Sequence changes in a helical minibinder against glycine cleavage system H protein

The target is the glycine cleavage system H protein from Hyphomicrobiales: MLRFTEEHEWLKLDGEIATVGITSHAAEQLGDLVFVELPKVGAVLTKGEAAAVVESVKAASDVYAPLDGEVTEINEAVVAAPETVNADPQGAGWLYRMRLKDPSAMEALMDEAAYAAFPK

The starting design is a 75-residue minibinder: QSQAEIERRSKRKAESLEGMLDKAARERDRKGLERVIEAAEVIARRMEEEGDSEKWLEKVRALLARARRVLAALQ

The predicted pose of the binder on its target:
């Protein structure tokens, strides 16, 4: 199940574990990333909390926790090579995984059609 | 954003750069050191332009200087 936020994050749910990243729109707006800082494994996140920091020559931004949950895994590859996020934002450019407190909360988020229509 | 959020973000960036530098230096990773230098240059410039805390700007500048010295020593 793939869902999106108004903050330009994507979530892909598999069981109770969501993989989180930024959309291609967000990656294009930021430009090539030079720095990515991710939450710690085990961090308990509340929806709307700043979870990660990304930086490019053009801009700096927080990446917000899209739902409540606990971080189970981070993508060390994008820390080592931030441009991976720009090259493949919904694939190799994923940021972190979290166990959702309530997986049904995914259903309130935008699907692909709704996100495509969302004013940007 | 609030001054508290700017401080939090600046601290996280400086601490993450330090960890990246320590790792790249330990592994003698030339490309990793070059990435740390690029990131630190961008971050320091933005901190200066935005008037972030002098404490964190000084920290990032010190990390940048150290990264350059370590990279030079890999020759």
């Amino acid at each position: 199940m793939l869902r999106f936020t108004e903050e330009h994050e994507w979530l892909k749910l598999d069981g109770e574990i969501a993989t989180v990243g930024i959309t291609s729109h967000a990656a294009e707006q930021l430009g090539d990333l030079v720095f990515v800082e991710l939450p710690k494994v085990g961090a308990v996140l509340t929806k709307g909390e700043a979870a990660a920091v990304v930086e490019s020559v053009k801009a700096a931004s927080d990446v917000y926790a899209p739902l409540d949950g606990e971080v189970t895994e981070i993508n060390e590859a994008v820390v080592a090579a931030p441009e991976t996020v720009n090259a493949d934002p919904q694939g190799a450019g994923w940021l972190y995984r979290m166990r959702l407190k309530d997986p049904s909360a995914m259903e309130a988020l935008m699907d692909e059609a709704a996100y495509a229509a969302f004013p940007k | 954003q609030s001054q508290a959020e700017i401080e939090r973000r600046s601290k996280r960036k400086a601490e993450s750069l330090e960890g990246m530098l320590d790792k790249a230096a330990r592994e003698r990773d030339r490309k990793g050191l070059e990435r740390v230098i690029e990131a630190a240059e961008v971050i320091a410039r933005r901190m200066e332009e935005e008037g972030d805390s002098e404490k964190w700007l000084e920290k990032v500048r010190a990390l940048l200087a150290r990264a350059r010295r370590v990279l030079a020593a890999l020759q």

The site combines hydrophobic strand residues such as Val34 and Phe35 with the acidic Glu37 and Glu55, flanked by the loop carrying Val57 and a helical stretch carrying Ala80 and Glu83. The binder meets it with the first two of its three helices. All structures here are computed, and the effect of each change is inferred from how a predicted interface scores, not from measurement. Each round alters the working design, the best so far. Substituted residues always belong to the binder, and the partners they touch to the target.

Round 1. Phenylalanine goes in place of Arg12, asparagine in place of Ala39 and alanine in place of Val42. Arg12 forms a salt bridge with Glu37 and a hydrogen bond to the Ala51 backbone, Ala39 grazes Val34 and Phe35, and Val42 rests against Val34 and Val57. The set is predicted to be severely damaging and is discarded. No reliable complex emerges, perhaps because a charge pair and hydrophobic packing are lost together.

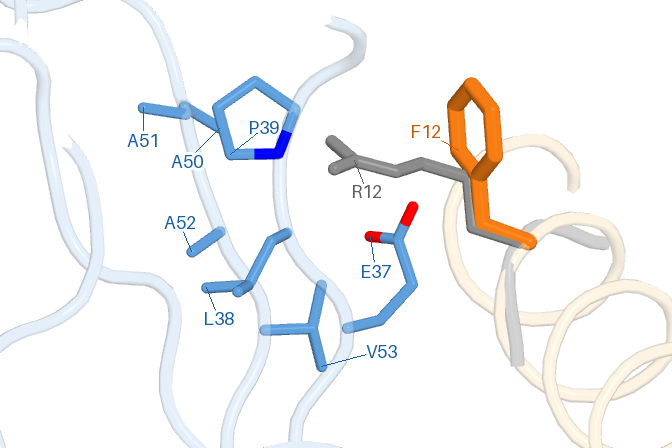
Phenylalanine in place of Arg12, overlaid on the earlier pose near target Glu37 and Ala51, with the old side chain gray, the new one orange and target residues blue. The close-ups each come from a single predicted structure, whose polar contacts are dashed; a bond that most other predictions lack is treated as absent in the text.

Round 2. The variant has glutamate in place of Gly19, isoleucine in place of Met47 and isoleucine in place of Val70, none of which steadily touches the target. These substitutions are predicted to be tolerated, without advantage, so the starting sequence remains the working design. Glu19 pairs with Lys40 and binder Arg12 gains a hydrogen bond to the Ala50 backbone, while both isoleucines stay clear of the target. An exposed salt bridge may add little because water already solvates its charges well.

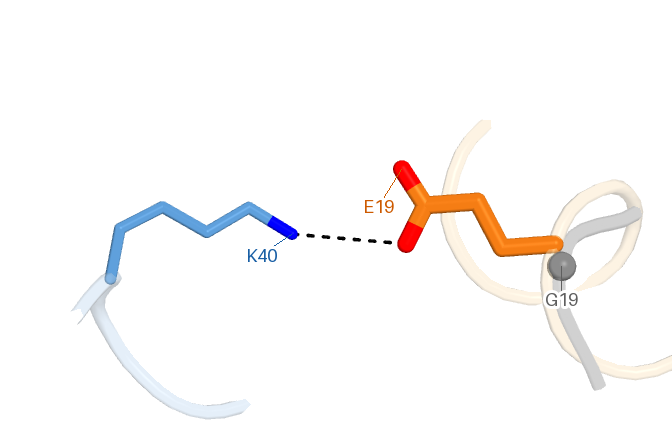
Glutamate in place of Gly19, with target Lys40.

Round 3. Alanine is tried in place of Arg9, lysine in place of Arg12 and glutamate in place of Arg46. The arginines pair with Asp62, Glu37 and Glu55 respectively, and Arg46 also hydrogen-bonds to the backbone of Ser56 and Val57. The variant scores far below the working design and is dropped. Its placement is uncertain, but Glu46 would plausibly repel Glu55, and its side chain cannot donate the backbone hydrogen bonds.

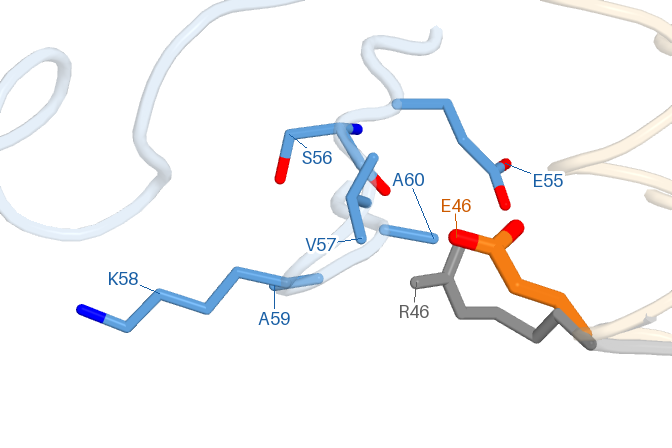
Glutamate in place of Arg46, overlaid on the earlier pose beside target Glu55, Ser56 and Val57.

Round 4. Isoleucine goes in place of Gly19, glutamine in place of Met20 and arginine in place of Glu34. Of the old residues, only Met20 has a steady partner, Phe35. The combination is predicted to strengthen binding and becomes the working design. The binder shifts: Ile19 lies against Ala80, while Gln20 hydrogen-bonds to the Val34 backbone and touches Ala80 and Pro82. Arg34 makes no steady contact. Elsewhere, binder Lys23 reaches Ala80 and Ala39 settles on Val34, while Arg9 leaves Asp62, Leu17 leaves Phe35, and Arg35 trades its hydrogen bond to Ala80 for packing on Glu83. A backbone anchor with nonpolar packing beside it probably explains the gain, though no substitution is isolated.

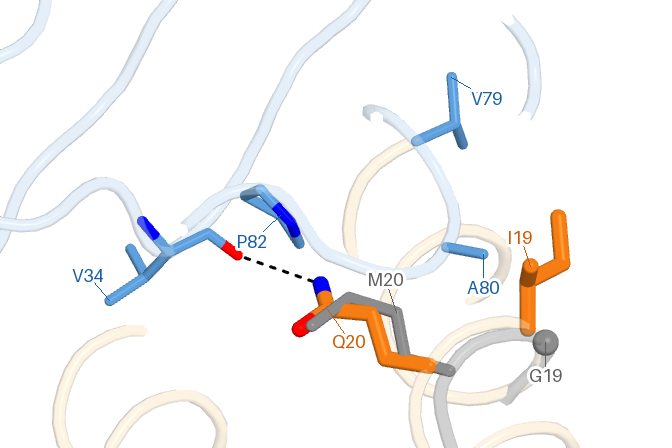
Glutamine in place of Met20 and isoleucine in place of Gly19, with the old binder overlaid on the new pose near target Val34, Val79, Ala80 and Pro82.

Round 5. The substitutions are tyrosine in place of Arg9, which now pairs with Glu37, and aspartate in place of Arg35, which pairs with Glu83. Binding is predicted to weaken greatly, and neither is kept. Tyr9 touches Phe35 and hydrogen-bonds to Glu55, but Asp35 sits close to the like charge of Glu83. The tyrosine contacts seem unable to offset the lost salt bridges and the new repulsion.

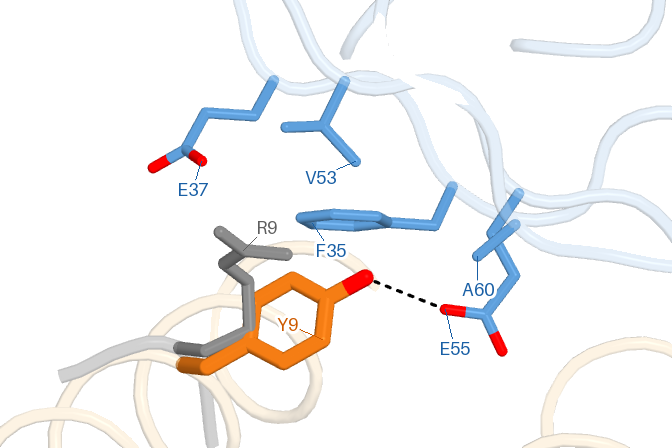
Tyrosine in place of Arg9, with target Phe35, Glu37 and Glu55.

Round 6. Valine goes in place of both Arg12, which touches Phe35 and pairs with Glu37, and Arg46, which engages Glu55 and the adjoining loop backbone. The pair is predicted to be highly damaging, so the working design stands. The model finds no dependable docking arrangement. Valine offers these glutamates no hydrogen bond, and its branched shape is also a modest fit for a helix, so either effect could contribute.

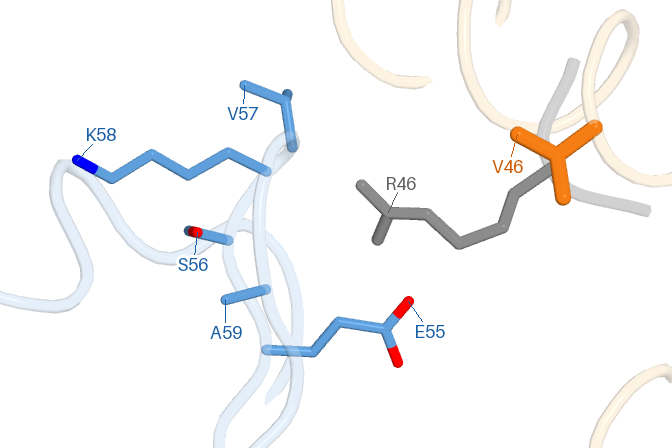
Valine in place of Arg46, with target Glu55, Ser56 and Val57.

Round 7. Glutamate is tried in place of Lys13, valine in place of Ile19 and glycine in place of Lys23. Lys13 lies across Phe35 and pairs with Glu55, and the other two touch Ala80. Scoring far below the working design, the variant is set aside. With no trustworthy complex to inspect, likely causes include repulsion from Glu55, thinner packing on Ala80 and a helix loosened by glycine.

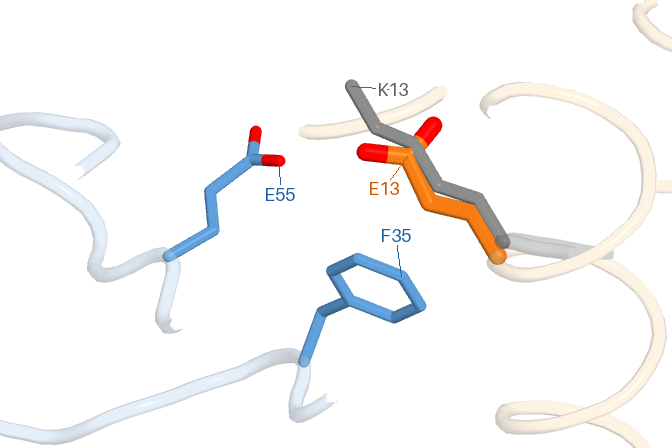
Glutamate in place of Lys13, overlaid on the earlier pose beside target Phe35 and Glu55.

Round 8. The variant has alanine in place of Ser16, glutamate in place of Gln20 and aspartate in place of Arg35. Their predecessors engage Phe35, the Val34 backbone and Glu83, respectively. A large loss of binding is predicted, and the set is discarded. The binder moves, leaving Ala16 on Phe35 and Glu37, Glu20 on Val79 and Asp35 only brushing Ala80. Binder Ile19 and Lys23 lose Ala80, and Ala39 loses Val34. Glutamate resembles glutamine in shape but lacks its amide donor, which may release the backbone anchor just as the Glu83 salt bridge disappears.

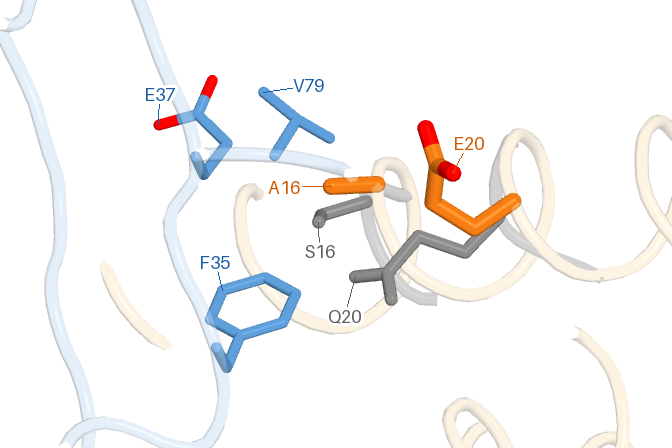
Glutamate in place of Gln20 and alanine in place of Ser16, with the old binder overlaid on the new pose near target Phe35, Glu37 and Val79.

Round 9. Methionine goes in place of Arg8, histidine in place of Gln20 and tryptophan in place of Glu38. Arg8 and Glu38 only skim Glu37 and Val57, whereas Gln20 bonds to the Val34 backbone. These substitutions are predicted to be very damaging and are not kept. No convincing complex forms in the model. Histidine may not reproduce the reach of glutamine, and tryptophan may crowd the edge of the site.

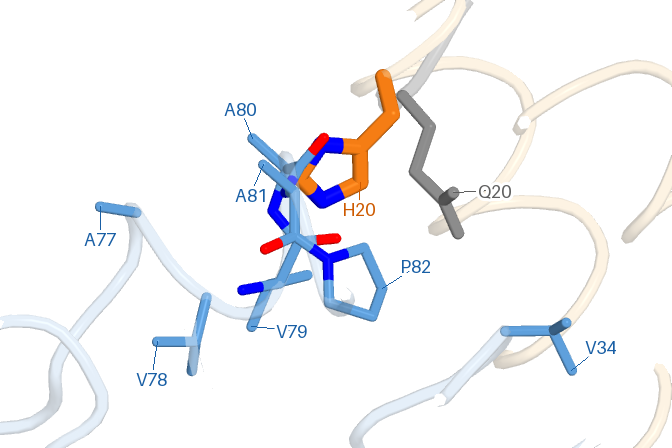
Histidine in place of Gln20, overlaid on the earlier pose near target Val34, Ala80 and Pro82.

Round 10. The substitutions are valine in place of Ser16, arginine in place of Ile19 and leucine in place of Arg35, whose partners are Phe35, Ala80 and Glu83, respectively. The result scores far below the working design, which stays unchanged. The binder cannot be placed with confidence. Plausibly, valine crowds Phe35, arginine suits a nonpolar patch poorly, and leucine leaves Glu83 without a countercharge.

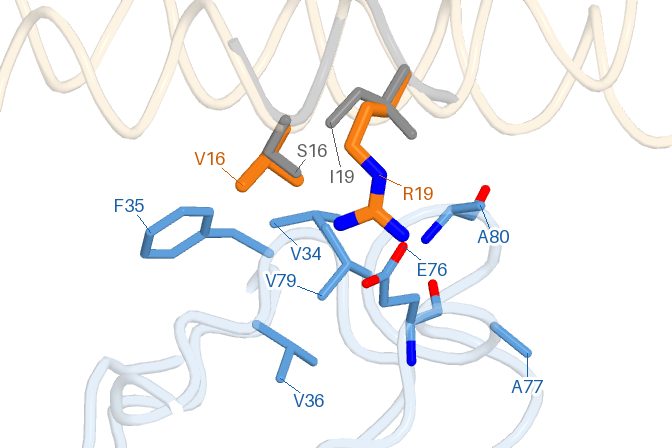
Valine in place of Ser16 and arginine in place of Ile19, overlaid on the earlier pose near target Phe35, Val79 and Ala80.

Round 11. Serine is tried in place of Arg12, histidine in place of Arg46 and alanine in place of Glu50. The arginines pair with Glu37 and Glu55, Arg46 also bonds to the loop backbone, and Glu50 has no steady partner. The set is predicted to be advantageous and is carried forward. Ser12 hydrogen-bonds to Glu37 and touches Phe35. His46 lies against Glu55 and Val57, hydrogen-bonding to the former and to the backbone of the latter, while Ala50 stays off the target. Comparison with the valines of round 6 suggests that these positions need a hydrogen-bond donor more than a full charge. Removing the charge of Glu50 may also help near an acidic surface.

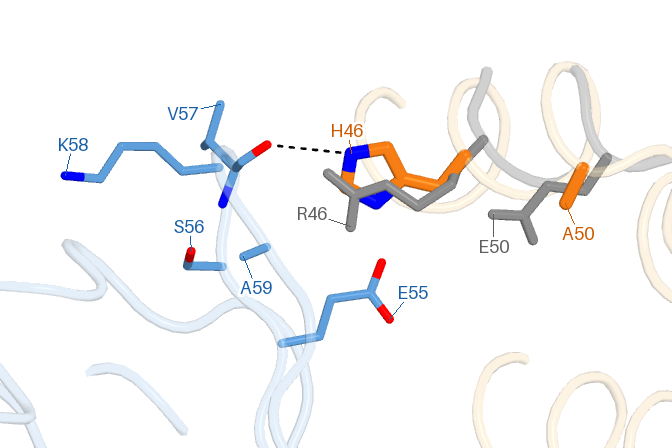
Histidine in place of Arg46 and alanine in place of Glu50, with target Glu55, Ser56 and Val57.

Round 12. Arginine goes in place of Gln3, histidine in place of Lys23 and phenylalanine in place of Glu38. Only Lys23 has a steady contact, with Ala80. Binding is predicted to weaken, and the variant is dropped. Arg3 stays off the target, His23 keeps Ala80, and Phe38 meets Val34 and Val57. Binder Ile19 also gains Val79, and Val42 gains Val34. The contacts do not explain the decline.

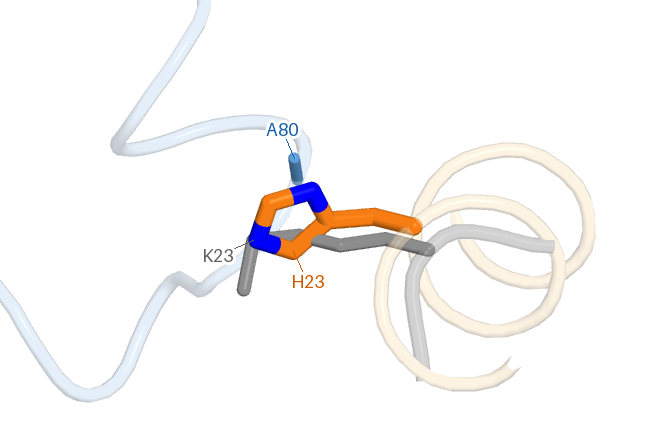
Histidine in place of Lys23, with target Ala80.

Round 13. The variant has lysine in place of Ser12, asparagine in place of Lys13 and arginine in place of His46. Ser12 bonds to Glu37, Lys13 spans Phe35 and Glu55, and His46 holds Glu55 and Val57. It scores far below the working design and is discarded, yielding no reliable complex. Arginine has served at position 46 before, so suspicion falls more on the short, uncharged Asn13 or the long Lys12.

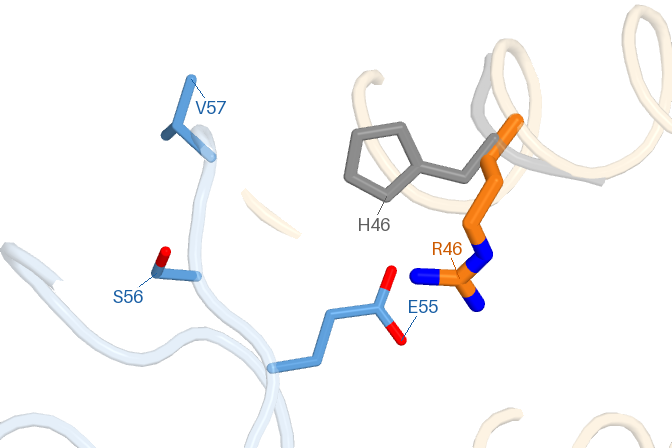
Arginine in place of His46, overlaid on the earlier pose beside target Glu55, Ser56 and Val57.

Round 14. Valine goes in place of Leu17, now without a steady partner, and histidine in place of Lys23, which touches Ala80. This pair is predicted to strengthen binding, giving a new working design. Val17 stays off the target and His23 keeps Ala80. Binder Ile19 gains Val79 and Val42 gains Val34, while Ser12 loses Phe35. The same gains appear in round 12, so His23 may promote them, but the opposite outcomes show that the accompanying substitutions matter.

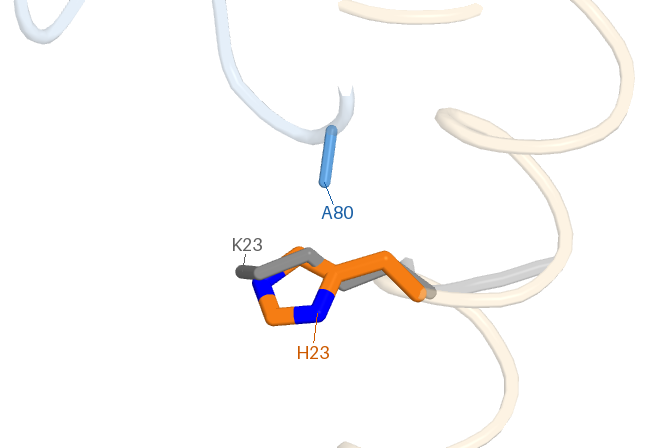
Histidine in place of Lys23, beside target Ala80.

Round 15. Tyrosine is tried in place of Arg35, glutamine in place of Ala39 and valine in place of Ile43. Arg35 pairs with Glu83, and the other two rest on Val34. The substitutions are predicted to be severely damaging, and none is retained. The model leaves the binder's position unresolved. Besides the lost salt bridge, a larger polar residue at 39 and a shorter one at 43 probably spoil the fit around Val34.

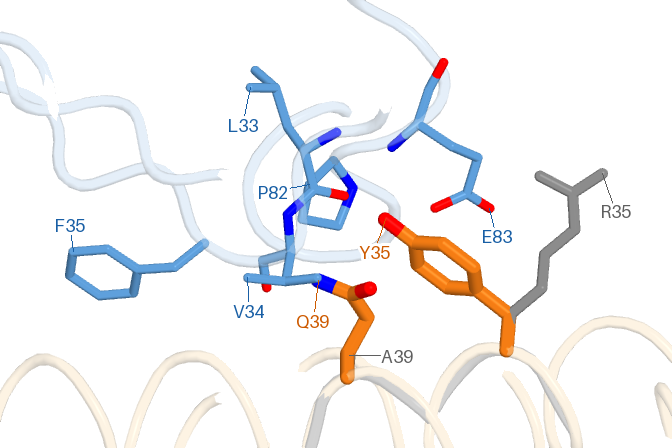
Tyrosine in place of Arg35 and glutamine in place of Ala39, overlaid on the earlier pose near target Val34, Phe35 and Glu83.

Round 16. The substitutions are arginine in place of Ser12, which bonds to Glu37, and leucine in place of Ser16, which touches Phe35. Predicted binding weakens sharply, so the working design stands. No credible complex is obtained. Since earlier working designs accommodate Arg12, the likelier cause is leucine crowding Phe35, in keeping with the valine of round 10.

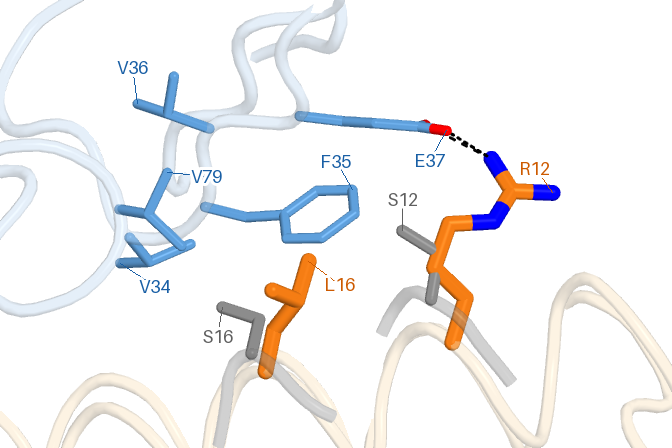
Leucine in place of Ser16 and arginine in place of Ser12, with target Phe35 and Glu37.

Round 17. Arginine goes in place of Lys13, isoleucine in place of Arg35 and isoleucine in place of Val42. The old residues engage Phe35 and Glu55, Glu83, and Val34 and Val57, respectively. The variant scores below the working design and is dropped. Arg13 and Ile42 preserve their predecessors' contacts, whereas Ile35 touches Glu83 without a salt bridge. That missing charge pair is the most evident explanation.

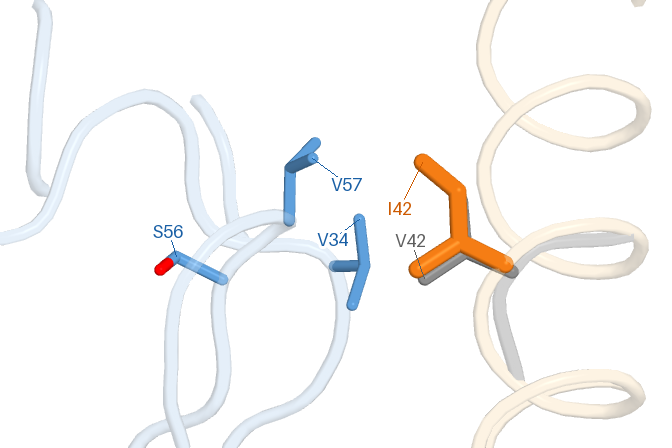
Isoleucine in place of Val42, with target Val34, Ser56 and Val57.

Round 18. The variant has valine in place of Ile19, glutamate in place of Gln20 and tyrosine in place of Arg45. Ile19 covers Val79 and Ala80, Gln20 bonds to the Val34 backbone, and Arg45 just reaches Val57. The set is predicted to be highly damaging and is not kept. Although no dependable structure results, loss of the amide donor and reduced nonpolar packing would fit rounds 7 and 8.

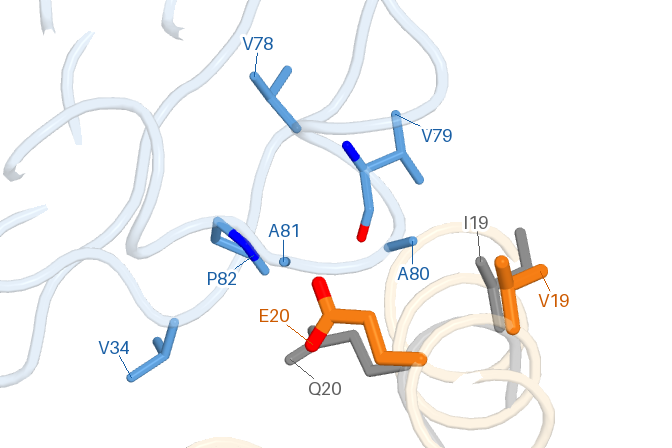
Glutamate in place of Gln20 and valine in place of Ile19, overlaid on the earlier pose near target Val34, Val79, Ala80 and Pro82.

The best design is that of round 14, which also carries the substitutions of rounds 4 and 11. It scores far above the starting design, and its interface is predicted with confidence: QSQAEIERRSKSKAESVEIQLDHAARERDRKGLRRVIEAAEVIARHMEEAGDSEKWLEKVRALLARARRVLAALQ

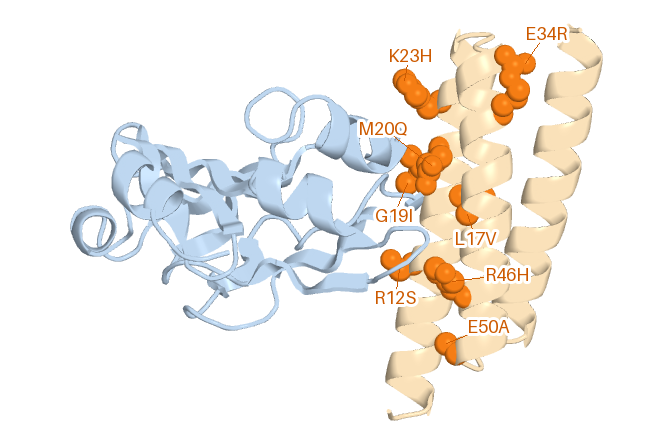
The final complex, with the target pale blue, the binder pale orange and side chains that differ from the start as orange spheres.

The predictions favor a binder that fits closely over the target's hydrophobic residues and offers hydrogen-bond donors to the surrounding acids and backbone. On the first helix, a small Ser16 sits on Phe35, Gln20 bonds to the Val34 backbone, Ile19 covers Val79 and Ala80, and His23 also touches Ala80. On the second, compact nonpolar Ala39, Val42 and Ile43 gather around Val34. Positive side chains suit positions 13 and 35, opposite Glu55 and Glu83, and Arg8 pairs with Glu37. Serine at 12 and histidine at 46 suffice as donors to Glu37 and Glu55.

The predictions disfavor acidic residues at binder positions 13, 20, 35 and 46, nonpolar ones at 12, 35 and 46, bulk at 16, and larger polar residues at 39. Because every round combines substitutions, these preferences are inferences from recurring patterns, and added contacts alone do not ensure stronger predicted binding.